# Swapping residues in a nanobody against a DPANN protein adenylyltransferase

The target was a protein adenylyltransferase from the DPANN group.

Target sequence: MEINKKRIIEELKGKKDELKERGVKRIGLFGSYVKENQNKNSDIDFLVEFENVSADNFFGVFFLLERLFNKKIDLIEIKNLRNELKNVLKEAQYVQI

Starting nanobody, numbered sequentially along the chain: QVQLQESGGGLVQPGGSLRLSCAASGFTFSEYDMYWVRQAPEKGLEWVSTIEADGNTKYYKDSVKGRFTVSRDNAKNTLYLQMNSLKPEDAAQYYCATIDRRYGGTIYRGQGTQVTVSS

Co-folded model of the target and the binder:
């Protein structure tokens, strides 16, 4: 089954309870998948905002996404987003947790 | 191309010791914090230890503090985990990992090495 923006957003909504247990406030899709110009080799790019970040929660979310989509995952905590890349905050499509 | 290769896992009795190694290539190892994480079949992923890039600052999950020691040799591009006083609850697939924050926080990890603790 082909992975696309609609499918990714639906899968994230289906995992709200697990994401909440990992301290996630919201998670956003950006990059080629939110723009719908991805190819088979495209990474899936996520932004995450935590209520309380920890190494355990960060890696836990990363592995959840990796298992869920079986693709290379790019996961950025919003507080660590570089200033040169802040425009991605506007392009992202968010799921509130 | 970032590559991480774990080794040193095996079967030990409770109270035993193992030393895990992680060979790194494809990036400037000495500039990156390194992590040990583990996964058991009935548990999700669990962070175990962090060592900062220069090797001077180390952090441990409470349940392993005093038993595990993380270290690195930046000249050899190698990360280590000395595991002493092993318990059945330490049995897991162990991964070394790093985070490349330059391009959006990409996580790299190896295929892991299995640690089994049984009587």
């Amino acid at each position: 089954m082909e992975i696309n923006k609609k499918r990714i957003i639906e899968e994230l909504k289906g995992k709200k309870d697990e994401l909440k247990e990992r301290g996630v406030k919201r998670i956003g899709l950006f990059g080629s998948y939110v723009k719908e110009n991805q190819n088979k080799n495209s990474d899936i790019d996520f932004l995450v905002e935590f209520e309380n970040v920890s190494a355990d929660n960060f890696f836990g979310v990363f592995f959840l996404l990796e298992r869920l989509f079986n693709k290379k995952i790019d996961l950025i905590e919003i507080k660590n987003l570089r200033n040169e890349l802040k425009n991605v905050l506007k392009e992202a499509q968010y799921v509130q947790i | 191309q970032v590559q991480l290769q774990e080794s040193g896992g095996g079967l030990v009795q409770p109270g035993g010791s193992l030393r895990l190694s992680c060979a790194a290539s494809g990036f400037t190892f000495s500039e990156y914090d390194m992590y040990w994480v583990r996964q058991a079949p009935e548990k999700g992923l669990e962070w175990v230890s962090t060592i900062e890039a220069d090797g001077n600052t180390k952090y441990y999950k409470d349940s392993v503090k005093g038993r595990f020691t993380v270290s690195r040799d930046n000249a050899k591009n190698t990360l280590y985990l000395q595991m002493n006083s092993l318990k059945p609850e330490d049995a897991a697939q162990y991964y070394c990992a790093t985070i490349d924050r330059r391009y959006g926080g990409t996580i790299y990890r190896g295929q892991g090495t299995q640690v089994t603790v049984s009587s």

All structures and changes in binding described here came from prediction, not measurement.

## R101→E

When R101→E was modeled in the nanobody's CDR3 loop, the complex was essentially unaffected. The arginine had only grazed the target's N80 and R82, and the glutamate grazed R82 alone. Next door, binder R102 gained a backbone hydrogen bond to target R82. The swap was not kept.

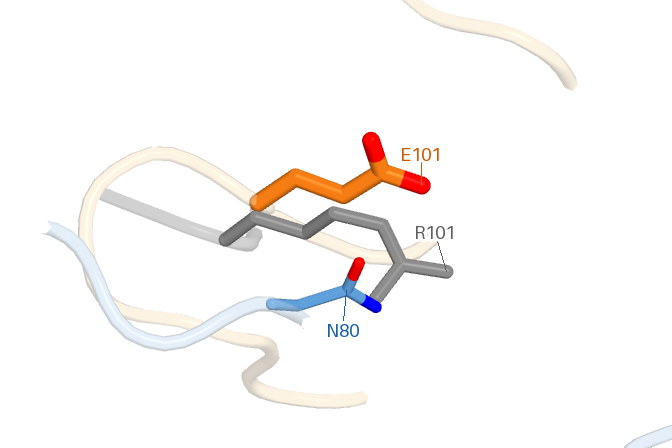
R101→E near target N80, with the old side chain in gray, the new one in orange and the target in blue. These views use one predicted model apiece and draw its polar contacts as dashes; the text counts only contacts that most of the models share.

## Y108→F

Judged against the working design, the Y108→F mutant's predicted hold was neither firmer nor looser. This CDR3 tyrosine had brushed target K72, while phenylalanine made no lasting contact. The hydroxyl seemed to matter little, and the starting sequence remained the working design.

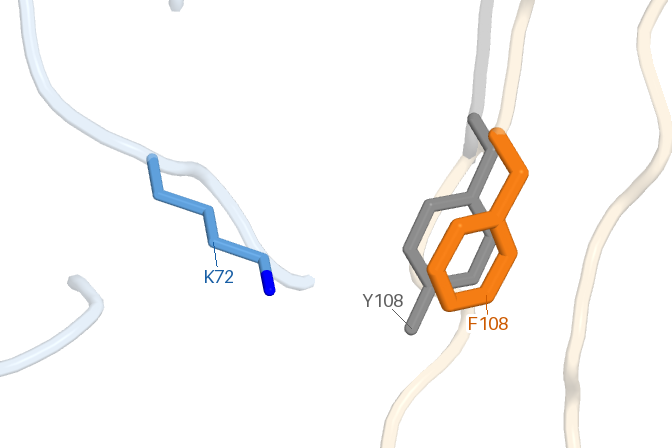
Y108→F beside target K72.

## T106→E

Given T106→E, the mutant was expected to surpass the working design in binding. The CDR3 threonine had hydrogen-bonded to target D74. Glutamate gave up that bond and put a negative charge near the same aspartate, which would normally be unfavorable, so these contacts did not explain the gain. E106 was carried forward.

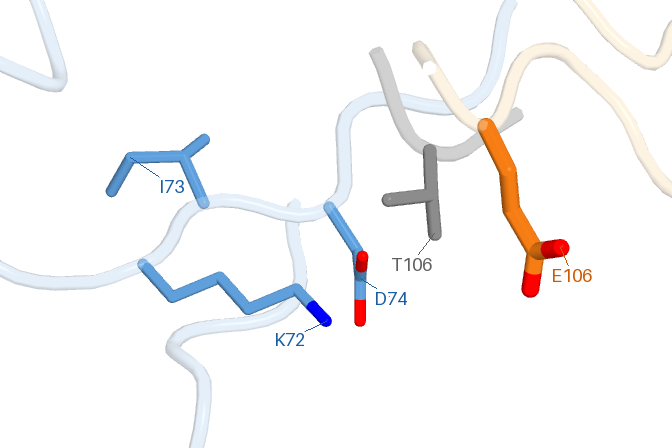
T106→E with target K72, I73 and D74.

## T50→M

T50→M, in CDR2, greatly diminished predicted binding. Threonine had made only glancing contact with target A55, and with methionine the nanobody could not be placed confidently on the target. The longer side chain may have lacked room, though without a reliable structure that was only a guess. T50 stayed.

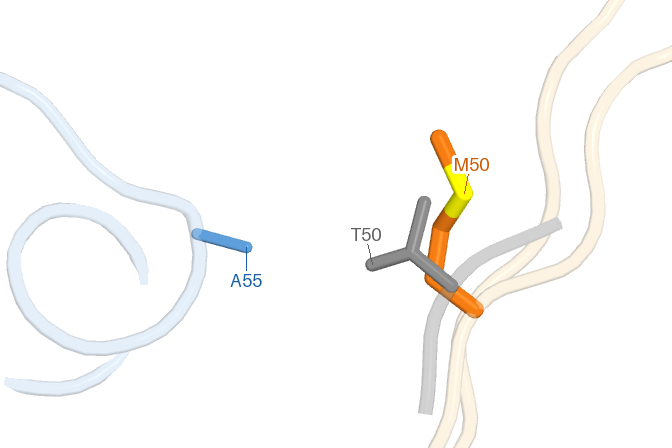
T50→M near target A55.

## G104→S

Modeling G104→S left the complex about as stable as before. This CDR3 glycine had lightly touched the target's L75, I76 and E77, and serine made similarly faint contact with D74 and I76. A small polar side chain appeared to be tolerated without adding anything, and it was not adopted.

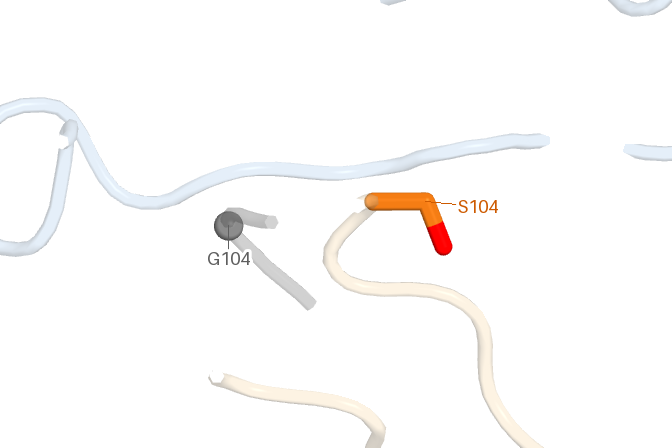
G104→S, with the old binder laid onto the new pose.

## I107→M

The I107→M mutant had a firmer predicted hold than the working design. Isoleucine at this CDR3 position had rested against F59 and F62 on a target helix. Methionine kept both and also reached F63. Its longer, flexible side chain probably fitted this cluster of aromatic rings better than a branched one could. M107 joined E106 in the working design.

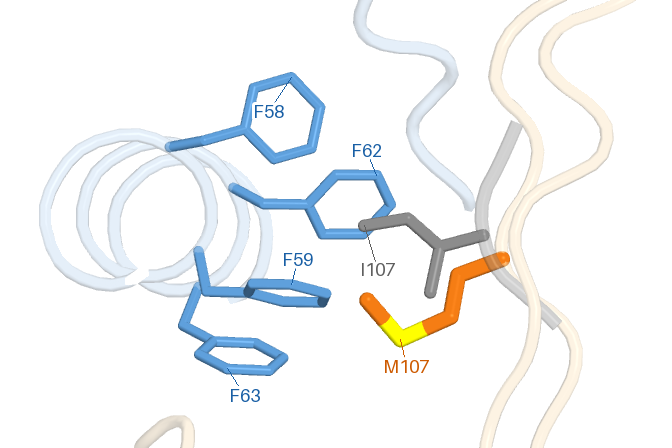
I107→M among target F58, F59, F62 and F63.

## G104→F

With G104→F, the mutant was expected to roughly equal the working design in binding. Where glycine had just skimmed target I76, the new ring lay against the target's F30, L85 and V88. Burying nonpolar surface often helps, and the contacts did not reveal why it brought no advantage here. Glycine was retained.

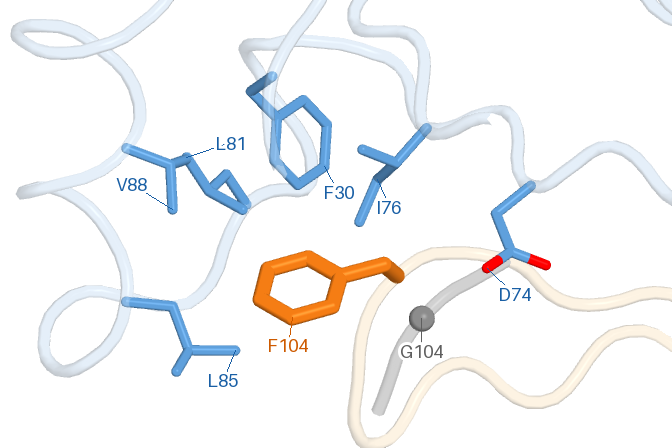
G104→F with target residues including F30, I76, L85 and V88.

## G105→N

Relative to the working design, G105→N conferred much weaker predicted binding. This CDR3 glycine had formed a backbone-to-backbone hydrogen bond with L75, on a target strand. Asparagine replaced it with other hydrogen bonds, to D74 and the L75 backbone, and leaned on L75. Meanwhile, binder V37 lost its packing against target F59, as did binder I99 against target F58. Making room for a side chain may have shifted the nanobody, and the swap was dropped.

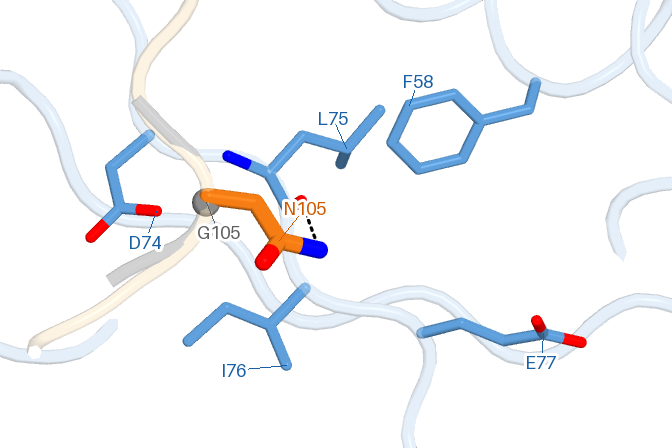
G105→N with target F58 and the stretch from D74 to E77.

## Y35→R

When Y35→R was modeled, the complex was severely destabilized. The CDR1 tyrosine had packed against target F59, whereas the arginine mutant gave no trustworthy bound arrangement. A likely cause was the exchange of an aromatic ring for a charge beside a hydrophobic patch. The working design kept Y35.

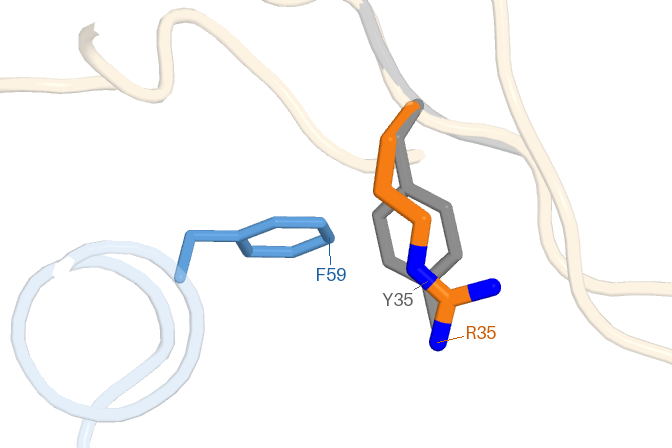
Y35→R near target F59, with the mutant laid onto the earlier design's pose.

## I99→L

Judged against the working design, the I99→L mutant's predicted hold was far firmer. Both side chains packed against target F58 and F59, and the contact changes lay elsewhere. Farther along CDR3, Y103 settled against the target's V53 and S54 and hydrogen-bonded to the backbone of A55. The binder also lost V37's packing on target F59, K61's salt bridge to target D56 and R102's backbone hydrogen bond to target R82.

Leucine is the same size as isoleucine but branches one carbon farther from the backbone, which may have let the loop seat Y103 better. L99 was carried forward with E106 and M107.

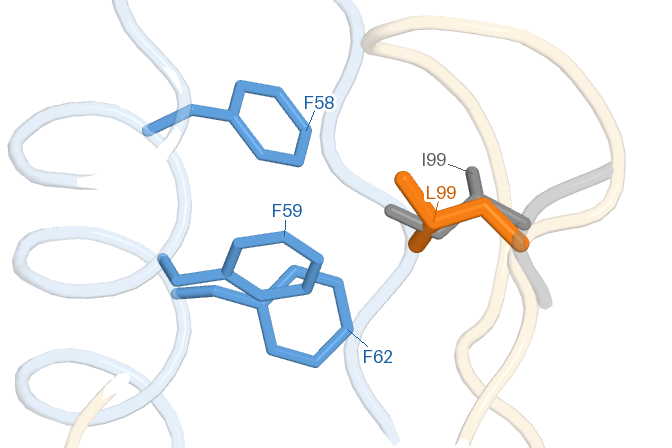
I99→L beside target F58, F59 and F62.

## G105→S

Given G105→S, the mutant was expected to fall far short of the working design in binding. Like asparagine, serine traded the backbone pairing with target L75 for other hydrogen bonds to D74 and L75. Binder Y103 lost its contacts with target V53, S54 and A55, although binder K61 regained its salt bridge to D56. Even a small side chain seemed to disturb the loop, so G105 stayed.

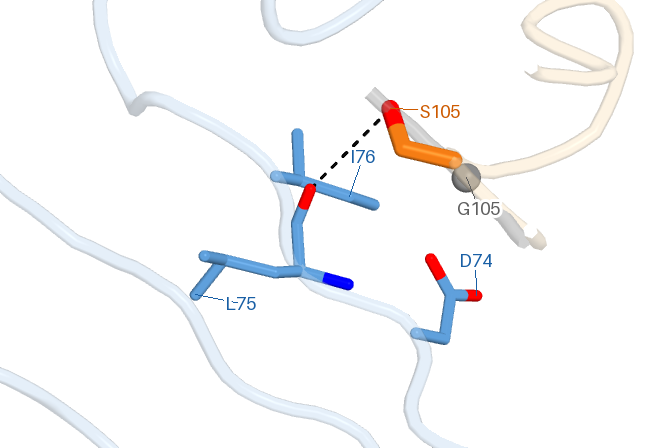
G105→S alongside target D74, L75 and I76.

## G104→Y

G104→Y sharply diminished predicted binding and was discarded. Glycine had been in faint contact with target F58, L75 and I76, while tyrosine pressed against F30, D74 and I76. Again the binder's K61 salt bridge returned and its Y103 left target V53, S54 and A55.

Serine and phenylalanine had been tolerated here, but before I99→L. The loop's newer arrangement may have had less room, though a penalty from tyrosine's hydroxyl could not be excluded.

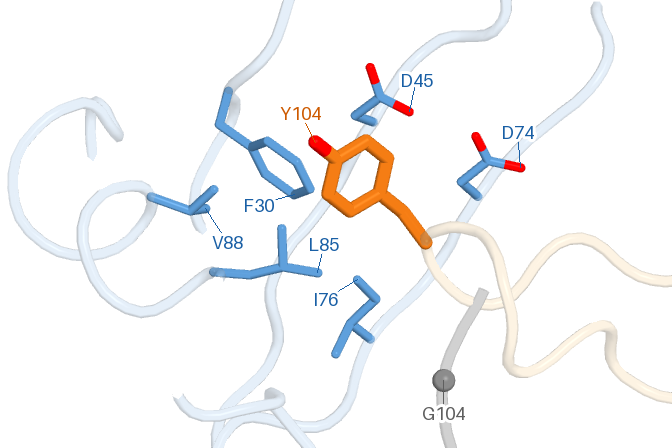
G104→Y with target residues including F30, D74 and I76, the old binder laid onto the new pose.

## G105→K

With G105→K, the modeled complex was strongly destabilized. Lysine lost the backbone pairing with target L75 and merely skirted F58, F62 and the strand from I73 to I76. Binder Y103 moved from target V53, S54 and A55 to L85, and binder K61 again paired with target D56. The swap was not kept. Every replacement at 105 had broken the same backbone bond, suggesting that it depended on glycine's small size or flexibility.

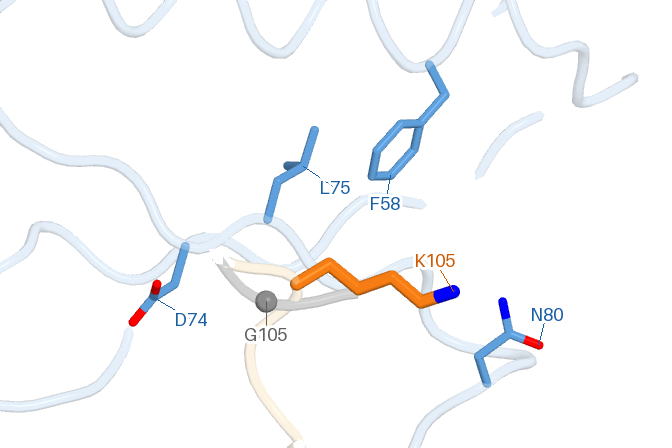
G105→K with target F58, D74, L75 and N80.

## M107→V

The M107→V mutant's predicted hold was far looser than the working design's. Valine still met target F59 and F62 but no longer reached F63. Isoleucine had missed that ring too, supporting the idea that this position rewarded reach as well as hydrophobicity. Methionine remained.

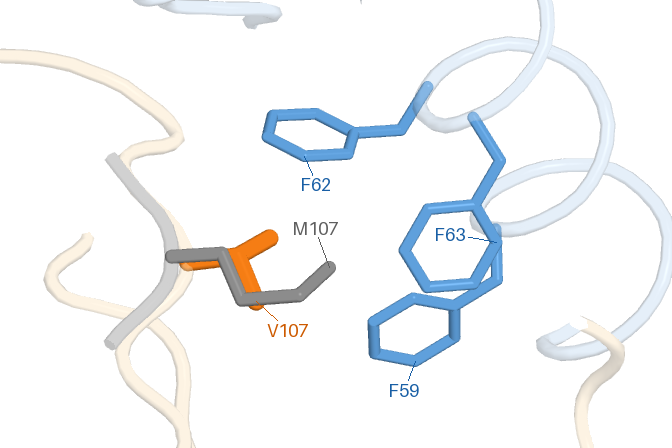
M107→V facing target F59, F62 and F63.

## L99→F

The L99→F mutant was expected to fall short of the working design in binding. Phenylalanine kept leucine's contacts with target F58 and F59 and added F62. Binder V37 returned to target F59, and binder K61 and R101 formed salt bridges with target D56 and D74, respectively. However, binder Y103 came away from target V53, S54 and A55, a loss that apparently outweighed the additions. L99 was retained.

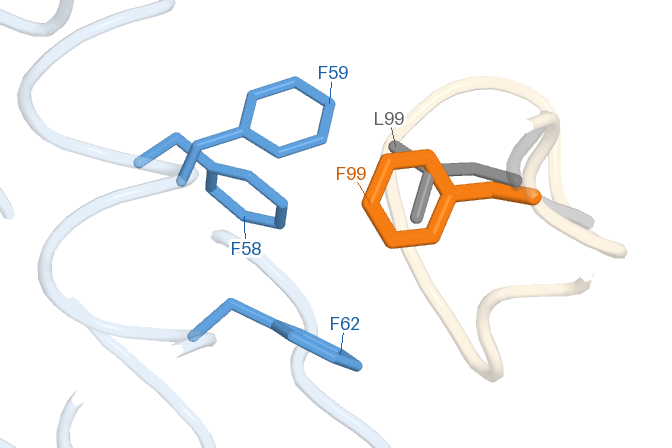
L99→F next to target F58, F59 and F62.

## Y103→L

Compared with the working design, Y103→L conferred weaker predicted binding. Tyrosine had nestled against target V53, S54, A55 and F58, hydrogen-bonded to the A55 backbone and paired its own backbone with E77. Leucine lay against target N80, L81 and R82 instead. With neither a ring nor a hydroxyl, it was probably a poor match for tyrosine's site, and it was set aside.

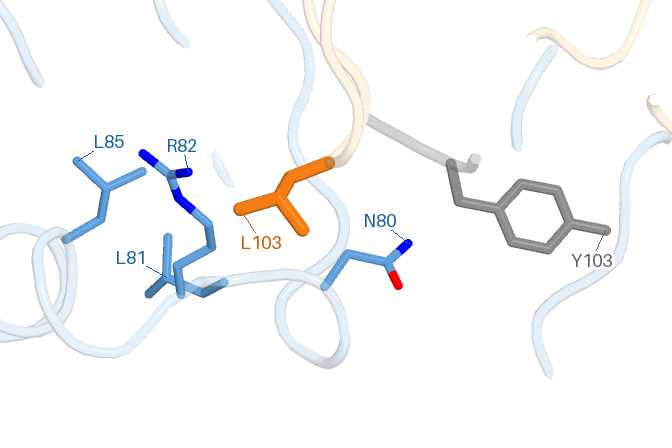
Y103→L with target N80, L81, R82 and L85, the old binder laid onto the new pose.

## R101→V

When R101→V was modeled, the complex was destabilized. Arginine had only brushed target I76, and valine had no consistent partner. These contacts did not account for the decline, especially as glutamate had been tolerated here in the starting sequence. R101 stayed.

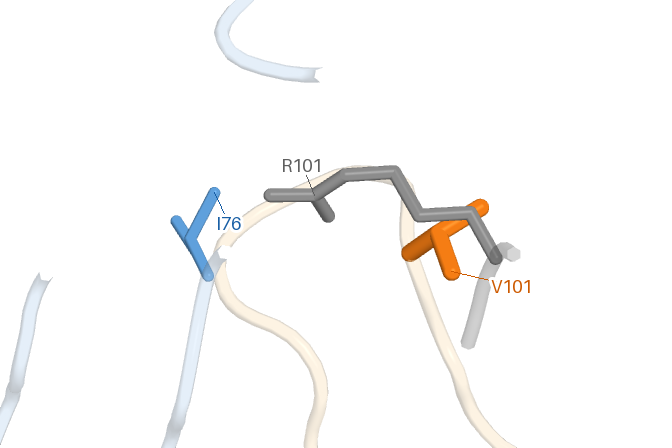
R101→V near target I76.

## T106→E, I107→M and I99→L together

The best design carried these three swaps. It was predicted to bind far better than the starting nanobody, and its interface was modeled with confidence.

Final sequence: QVQLQESGGGLVQPGGSLRLSCAASGFTFSEYDMYWVRQAPEKGLEWVSTIEADGNTKYYKDSVKGRFTVSRDNAKNTLYLQMNSLKPEDAAQYYCATLDRRYGGEMYRGQGTQVTVSS

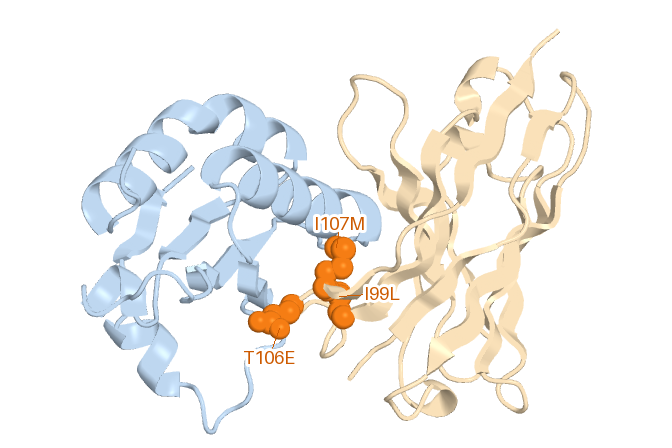
The whole final complex, with the target in pale blue, the binder in pale orange and the side chains of L99, E106 and M107 as orange spheres.

## What this target wants from a binder

The predictions favored a well-fitted hydrophobic cover for the target helix bearing F58, F59, F62 and F63. On the binder, that meant aromatic Y35, leucine over isoleucine or phenylalanine at 99, and a long, flexible methionine at 107. Framework residues V37, L45 and W47 completed the cover but were never varied.

In CDR3, they favored glycine at 105, pairing with the backbone of target L75, and tyrosine at 103, seated against target V53, S54, A55 and F58. Glutamate was preferred to threonine at 106, perhaps because of the salt bridge to target K72 seen in the final model, although it also lay near the target's negatively charged D43. Binder R109, never swapped, formed a salt bridge with target E66.

The changes to avoid were a side chain at 105, arginine at 35, methionine at 50, valine at 101 or 107, leucine at 103 and, at least with L99 present, tyrosine at 104. Extra contacts alone did not ensure better predicted binding: the favored design covered the target's phenylalanines while keeping the binder's G105 and Y103 in place.